# Fitting an antibody Fv to a KTSC domain-containing protein

The surface this antibody covers combines strands, a helical patch of aromatic side chains and a glutamate-rich loop. It belongs to a KTSC domain-containing protein from Balneolaceae.

Target sequence: MNTLTQQNCHYLTPNKTIETISVSNGVKAKTLFIYNYQGISFRVFASKQTLAAFWEGEAEEDQHFETEEELDAFLAHYEL

Starting Fv: VH: DVQLQESGPSLVKPSQTLSLTCSVTGDVSKIKSLSWIRKFPGNRLEYMGYVRKDGNPHYNPSLKSRISITRDTSKNQYYLDLNSVTTEDTATYYCANKLLSYWGQGTLVTVSA VL: DIVLTQSPATLSVTPGNSVSLSCRASQSVDKFLHWYQQKSHESPRLLIKAASKRASGIPSRFSGSGSGTDFTLSINSVETEDFGMYFCQQPLRRVTTFGGGTKLEIK

Structure prediction before any mutation:
């Protein structure tokens, strides 16, 4: 089970956010970026470059979840 | 640049399984997820579903009991299986990336006795 | 699920005139709305990404606007190669949906 630390949460509007999360297993850590639209669409990005390309319509997200439960399970078991 | 090409039978009998292959060539790294879409004779488009690079699929609920989308990473091929077809499954079938920015040419499949 | 309603179903236009095509979503899709053109015997072609961003190689006579639930594709000075089907599509959800399409035909 990984430890999750929110490093930043940026509100684009009241109902859409970009969250920066550190995922750690006590030995290794990875920073992930999560675009959340109204709690019904969660897109995960493993790099700022992919997130930026996604905003331009040039790249696919690294993961696409539709519930917080799916997202939380993914983060808890993220392979470091 | 990346190329997508559909292949499979053009005629399938009712109650059989429709099986198609999408072959990806060129810059295959541009494909993380592969989608299947079909266009019915009346020009209506239906998104059928996609499969991720890791093999995890997501299906249109209207097809969930009949559809399987899979992949073979060593061959850069993706597969569509649609079970128990009827004449209402007659359509042009396309594969595309999840962004729907790269499309195959499409293949017409007719379901007829 | 998210239903996209396109209007009109058919639009007859003389080349050189301008047109607007409508797409309405049953719930907000933010800017997650794409437009596609499909000519006879061709694959769909991405025209507009994220409501208003032209895809690579798309002529400037195509433009998109809107957000939330109400979206418009505009074609300024329609050319003969523009006739065909136009679809909107919402990529907000994993299983995406398309509008029913607008047929643009010569008057």
């Amino acid at each position: 089970m990984n430890t999750l630390t929110q490093q930043n949460c940026h509100y684009l509007t009241p109902n859409k956010t970009i969250e920066t999360i550190s995922v750690s297993n006590g030995v290794k850590a990875k920073t992930l970026f999560i675009y959340n639209y109204q709690g019904i669409s969660f897109r995960v990005f493993a790099s700022k470059q992919t997130l930026a390309a996604f905003w331009e319509g040039e790249a696919e997200e690294d993961q696409h979840f539709e519930t917080e439960e799916e997202l939380d399970a993914f983060l808890a078991h993220y392979e470091l | 640049d990346v190329q997508l090409q559909e292949s499979g039978p053009s005629l399938v009998k009712p109650s059989q399984t429709l099986s198609l292959t999408c072959s990806v060539t060129g810059d295959v790294s541009k494909i993380k997820s592969l989608s299947w879409i079909r266009k019915f004779p009346g020009n209506r488009l239906e998104y059928m579903g996609y499969v991720r690079k890791d093999g995890n699929p997501h299906y249109n609920p209207s097809l969930k009991s009949r559809i399987s989308i899979t992949r073979d990473t060593s061959k850069n091929q993706y597969y569509l299986d649609l079970n128990s077809v009827t004449t209402e499954d007659t359509a042009t079938y396309y594969c595309a990336n999840k962004l729907l920015s790269y499309w195959g040419q499409g293949t017409l499949v007719t379901v007829s006795a | 699920d998210i239903v996209l309603t396109q209007s009109p179903a058919t639009l007859s236009v003389t080349p050189g005139n301008s047109v607007s095509l409508s797409c309405r979503a049953s719930q907000s899709v933010d800017k997650f709305l794409h437009w596609y053109q499909q000519k006879s015997h061709e694959s769909p072609r991405l025209l507009i990404k994220a409501a208003s961003k032209r895809a690579s190689g798309i002529p400037s006579r195509f433009s998109g606007s809107g957000s939330g639930t109400d979206f418009t594709l505009s074609i300024n000075s329609v050319e003969t190669e523009d006739f065909g089907m136009y679809f909107c599509q919402q990529p907000l959800r994993r299983v995406t949906t398309f509008g029913g399409g607008t047929k643009l035909e010569i008057k």

Nothing here is measured experimentally; all structures and binding effects are computational predictions. Antibody residues carry HC (heavy chain) or LC (light chain), and unprefixed residues belong to the target. Numbering runs sequentially along each chain, without an antibody numbering scheme. Each design mutates the template, meaning the best design so far.

## Design 1: LC R93K

The mutation modeled here is LC R93K, and it appears to leave binding about the same. Lysine keeps arginine's salt bridge to E66, rests against that residue and hydrogen-bonds to the I40 backbone. Either positive side chain seems to serve, and the template stays.

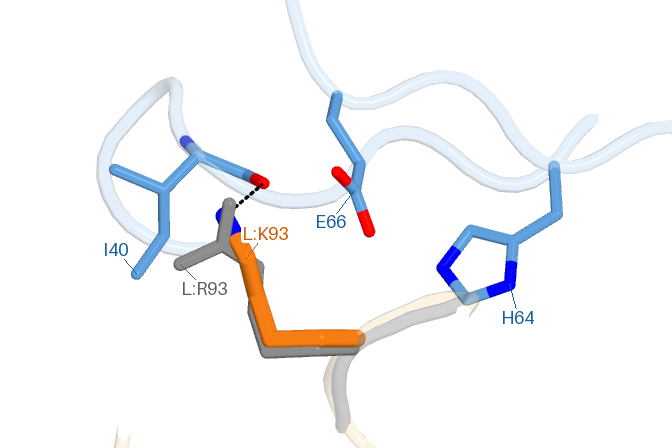
LC R93K is shown near I40, H64 and E66, with the old side chain gray, the new one orange and target residues blue. In every panel, a dashed line is a polar contact in that particular model; some don't hold up in repeat predictions, and the text doesn't count them.

## Design 2: LC F32M and LC R94P

LC F32M with LC R94P is worth a look, because it impairs predicted binding. Methionine trades phenylalanine's packing against Y35 and F54 for W55. Proline meets Y37, giving up arginine's contacts with H64, E66 and E70, and the antibody shifts. Proline cannot donate a backbone hydrogen bond, which may matter, though either mutation could be responsible.

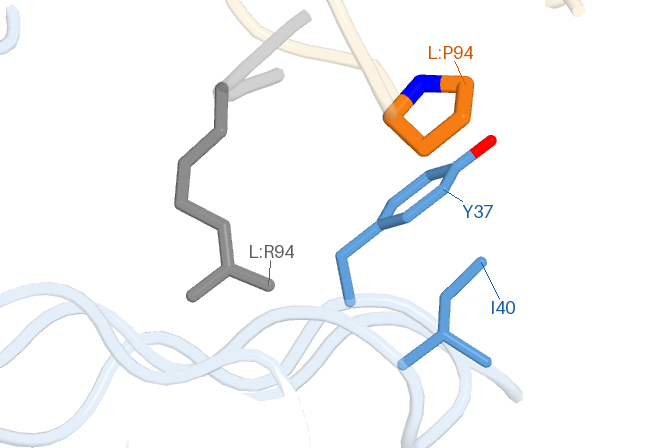
LC R94P is shown near Y37 and I40, with the old binder laid onto the new pose.

## Design 3: HC S33A, LC S28T and LC R93N

Relative to the template, HC S33A, LC S28T and LC R93N weaken the modeled association. Alanine loses the side-chain hydrogen bond to E60, threonine loses the one to Y37, and neutral asparagine cannot keep the E66 salt bridge. New hydrogen bonds elsewhere apparently fail to compensate.

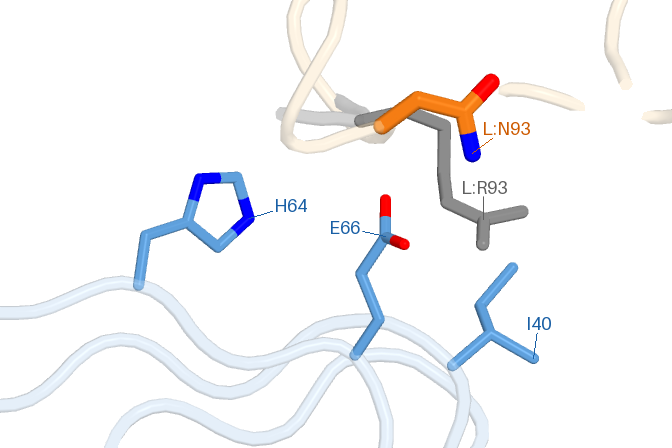
LC R93N is shown with I40, H64 and E66.

## Design 4: HC K98S

Here the model carries HC K98S, which appears to impair binding severely. The lysine, in CDR-H3, lies against E60, forms a salt bridge with E61 and hydrogen-bonds to H64. With serine, no reliable pose emerges, suggesting that this acidic loop needs a long, positive partner.

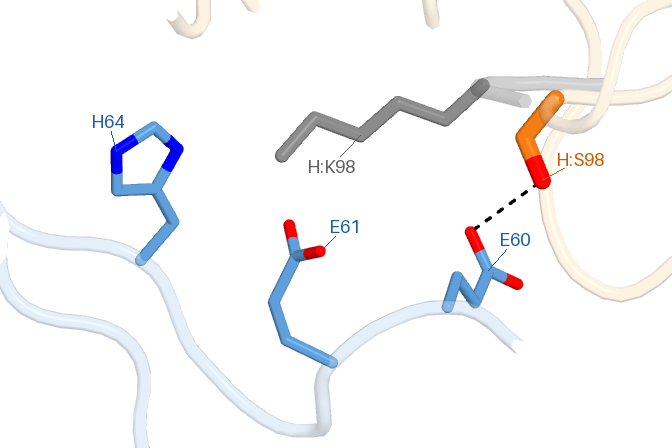
HC K98S is shown with E60, E61 and H64.

## Design 5: LC F32W and LC R94K

LC F32W with LC R94K merits attention, because it improves predicted binding. Tryptophan keeps the packing against Y35 and F54, extends to W55 and hydrogen-bonds to Y35. Neighboring LC K31 also engages W55. LC K94 retains arginine's packing and hydrogen bonds at H64 and E66 but loses the salt bridges to E66 and E70. Fuller coverage of the aromatic patch plausibly outweighs that loss, although neither mutation is tested alone. Both enter the template.

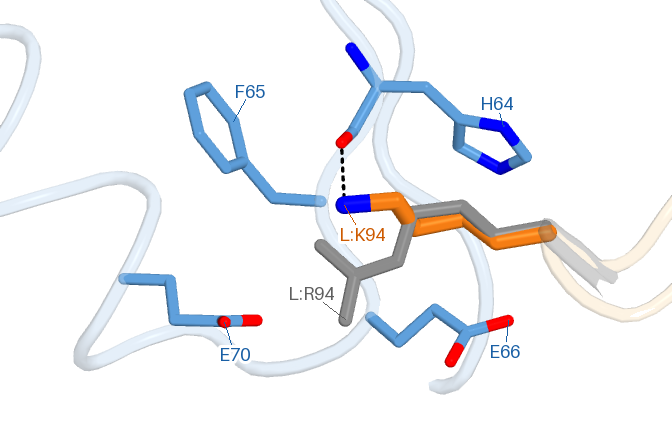
LC R94K is shown with H64, F65, E66 and E70.

## Design 6: HC R52L, HC L99Y and LC L92R

Against the updated template, HC R52L, HC L99Y and LC L92R greatly weaken the predicted association. In the template, HC R52 bonds to the D62 backbone, HC L99 touches A59 and E60, and LC L92 sits against Y37 and S41. The mutant cannot be placed with confidence. One possible cause is repulsion between LC R92 and the target's R43.

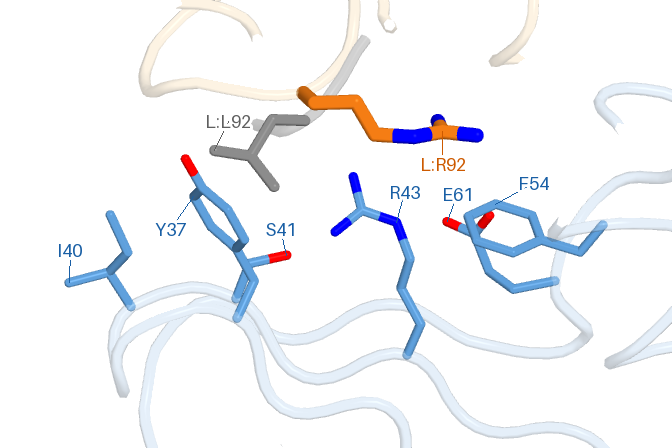
LC L92R is shown with Y37, I40, S41, R43, F54 and E61.

## Design 7: HC L99N, LC Q27V and LC D30H

Modeled together, HC L99N, LC Q27V and LC D30H appear to impair binding sharply. Asparagine only grazes the loop that leucine packs against, while LC position 27 has little contact either way. Histidine still reaches K16 but loses aspartate's salt bridge to it, along with hydrogen bonds to Y35 and Y37. Lost charge pairing and lost packing may both contribute.

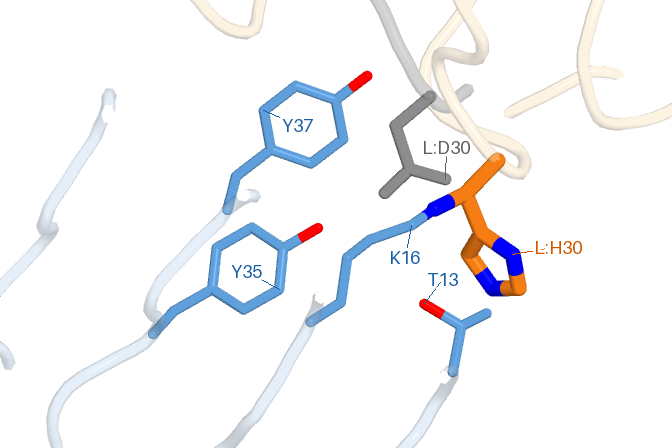
LC D30H is shown with T13, K16, Y35 and Y37.

## Design 8: LC S28G and LC D30L

LC S28G with LC D30L is instructive, because it greatly reduces predicted binding. Glycine hydrogen-bonds to Y37 through its backbone, but leucine keeps only the packing against K16 from aspartate's network. A nonpolar side chain probably suits this charged, hydroxyl-rich spot poorly, though glycine's flexibility could also hurt.

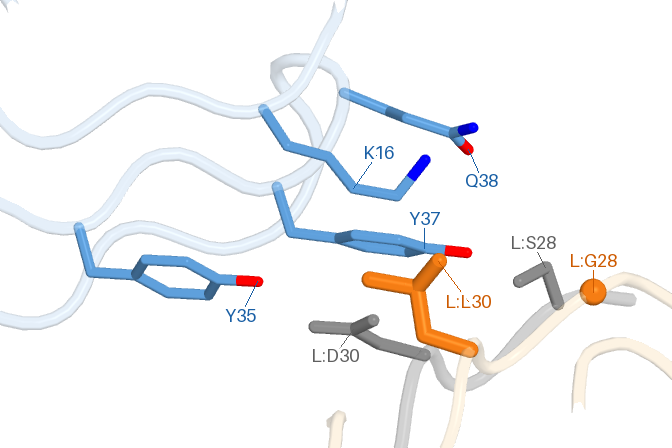
LC D30L and LC S28G are shown with K16, Y35, Y37 and Q38.

## Design 9: HC H58F

Compared with the template, HC H58F strengthens the computed association. Neither side chain at this CDR-H2 position touches the target consistently, so the contacts do not explain the gain. The mutation is carried forward.

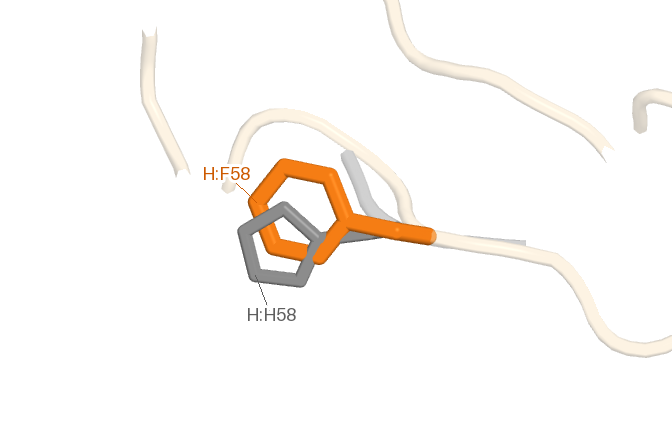
HC H58F is shown with no target residue close enough to draw.

## Design 10: LC K49S

This model tests LC K49S, which appears to impair binding. The framework lysine lies against G57 and forms a salt bridge with E58, whereas serine only brushes E56 and G57. It is probably too short to engage the glutamate.

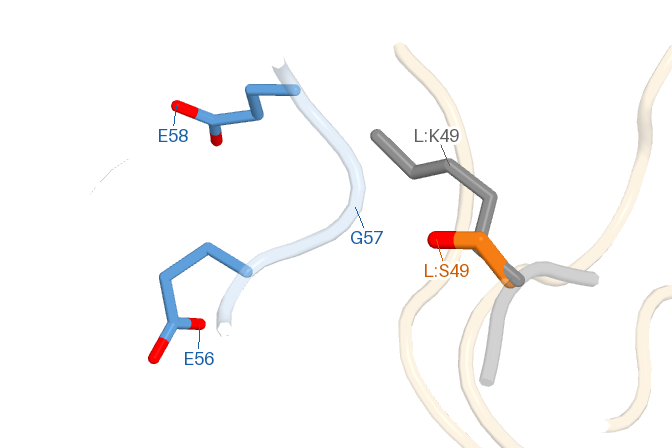
LC K49S is shown with E56, G57 and E58.

## Design 11: HC R52G

HC R52G deserves a look, because it hardly moves predicted binding. Arginine's hydrogen bond to the D62 backbone disappears, and HC K53 replaces HC K32 as the salt-bridge partner of D62. The arginine seems dispensable, but the template keeps it.

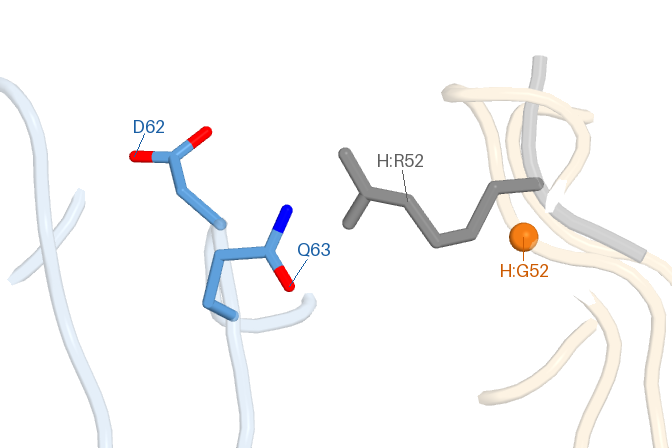
HC R52G is shown with D62 and Q63.

## Design 12: LC D30N, LC P91V and LC L92Q

Relative to the template, LC D30N, LC P91V and LC L92Q weaken the modeled association by a wide margin. Asparagine hydrogen-bonds to K16 and Y35 but lacks the charge for a salt bridge. Valine preserves the backbone bond to R43. Glutamine loses leucine's packing against S41 and its backbone bonds to S41 and H64. The changes at LC positions 30 and 92 are therefore the likelier causes.

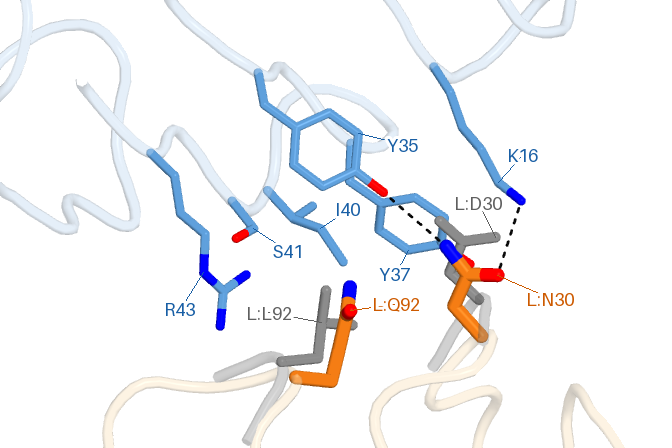
LC L92Q and LC D30N are shown with K16, Y35, Y37, I40, S41 and R43.

## Design 13: LC W32F and LC K53R

The pair modeled here is LC W32F and LC K53R, and it appears to impair binding greatly. Returning to phenylalanine removes the W55 packing and the Y35 hydrogen bond. Arginine keeps the salt bridge to E56 but loses the one to E58. This fits a role for tryptophan without isolating it.

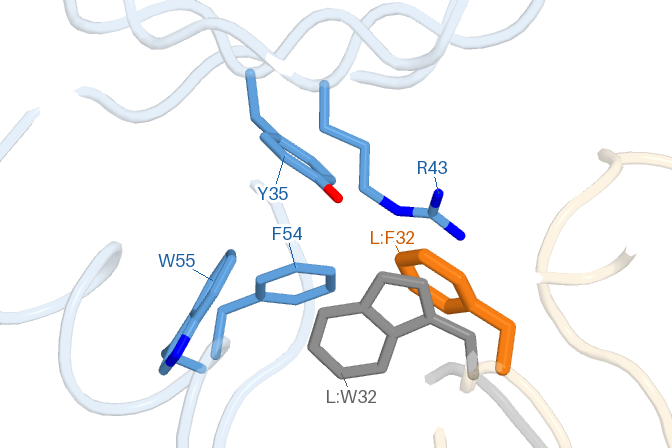
LC W32F is shown with Y35, R43, F54 and W55.

## Design 14: HC R52K, LC K49Y and LC P91S

HC R52K, LC K49Y and LC P91S are worth examining, because together they improve predicted binding. HC K52 still bonds to the D62 backbone, and the LC S91 backbone still bonds to R43. Tyrosine replaces the E58 salt bridge with a hydrogen bond and lies against both G57 and E58. That broader contact may explain the gain, but the credit cannot be divided. All three join the template.

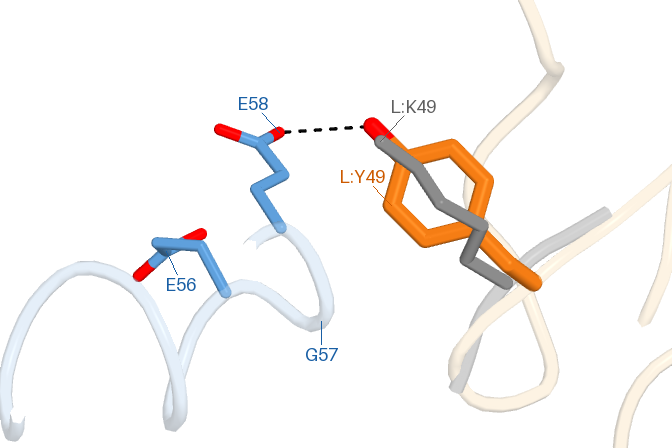
LC K49Y is shown with E56, G57 and E58.

## Design 15: LC Y49F and LC K94M

Against this template, LC Y49F and LC K94M weaken the predicted association. Phenylalanine, lacking tyrosine's hydroxyl, loses both the hydrogen bond and the packing at E58. Methionine adds contact with F65 but drops lysine's hydrogen bond to the H64 backbone. Either missing polar group could account for the decline.

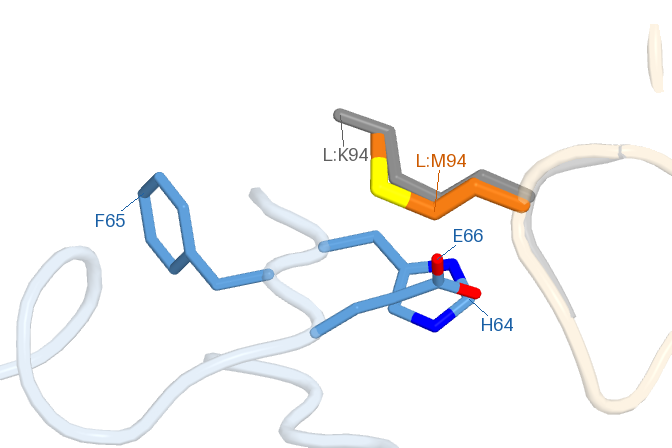
LC K94M is shown with H64, F65 and E66.

## Design 16: LC A50Y, LC L92F and LC R93K

This model combines LC A50Y, LC L92F and LC R93K, which appear to impair binding heavily. Where alanine merely skims E56, tyrosine contacts F54 through G57. However, phenylalanine, while reaching I40, loses leucine's backbone bonds to S41 and H64. Lysine loses the E66 salt bridge and the I40 contacts that LC R93 makes in this template. Since LC R93K alone is neutral in the starting design, the added rings may be disturbing the fit of CDR-L3.

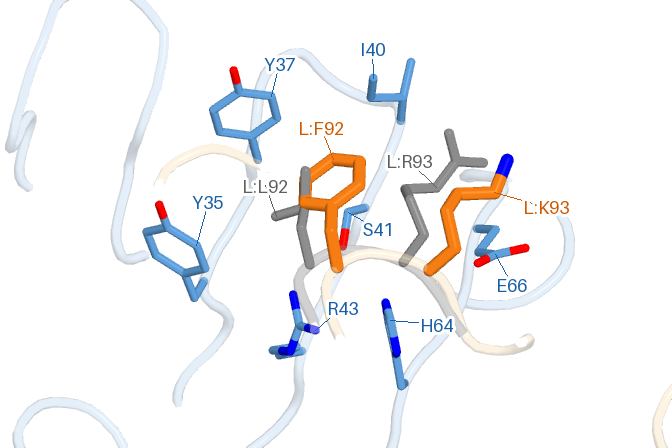
LC L92F and LC R93K are shown with Y35, Y37, I40, S41, R43, H64 and E66.

## The resulting Fv

Design 14 is the best overall, with a confidently modeled interface and far better predicted binding than the start. It carries HC R52K, HC H58F, LC F32W, LC K49Y, LC P91S and LC R94K.

Final Fv: VH: DVQLQESGPSLVKPSQTLSLTCSVTGDVSKIKSLSWIRKFPGNRLEYMGYVKKDGNPFYNPSLKSRISITRDTSKNQYYLDLNSVTTEDTATYYCANKLLSYWGQGTLVTVSA VL: DIVLTQSPATLSVTPGNSVSLSCRASQSVDKWLHWYQQKSHESPRLLIYAASKRASGIPSRFSGSGSGTDFTLSINSVETEDFGMYFCQQSLRKVTTFGGGTKLEIK

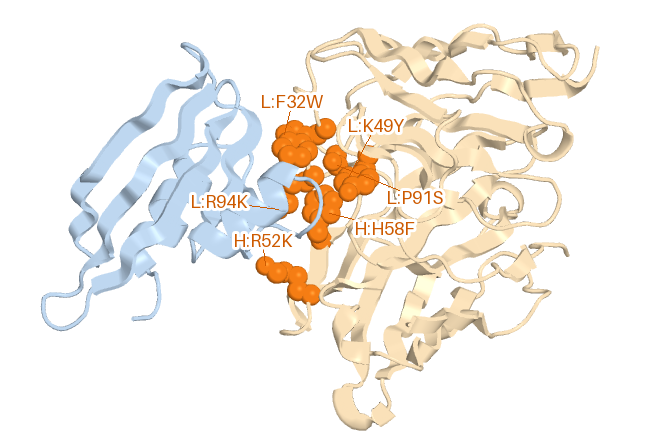
The final complex is shown with the target pale blue, the binder pale orange and side chains that differ from the start as orange spheres.

## What this target wants

Along the acidic stretch, the predictions favor side chains with reach and a polar tip. Single mutations support HC K98 facing E61 and a partner for E58 at LC position 49, where the best design uses tyrosine. They also favor HC F58, for unexplained reasons, and show tolerance at HC position 52.

The other preferences are inferred from grouped mutations. The models favor a large aromatic, LC W32, over Y35, F54 and W55, and an acidic LC D30 beside K16. Leucine suits LC position 92, whose backbone bonds to S41, R43 and H64, and HC position 99, against the loop. Positive LC K53 faces E56 and E58, LC R93 and LC K94 meet E66, and the HC S33 hydroxyl engages E60.

The predictions discourage shortening HC position 98 or LC position 49 to serine, neutralizing LC D30, shrinking LC W32, or placing polar or bulkier residues at LC position 92. Added packing seems a poor exchange for established hydrogen bonds.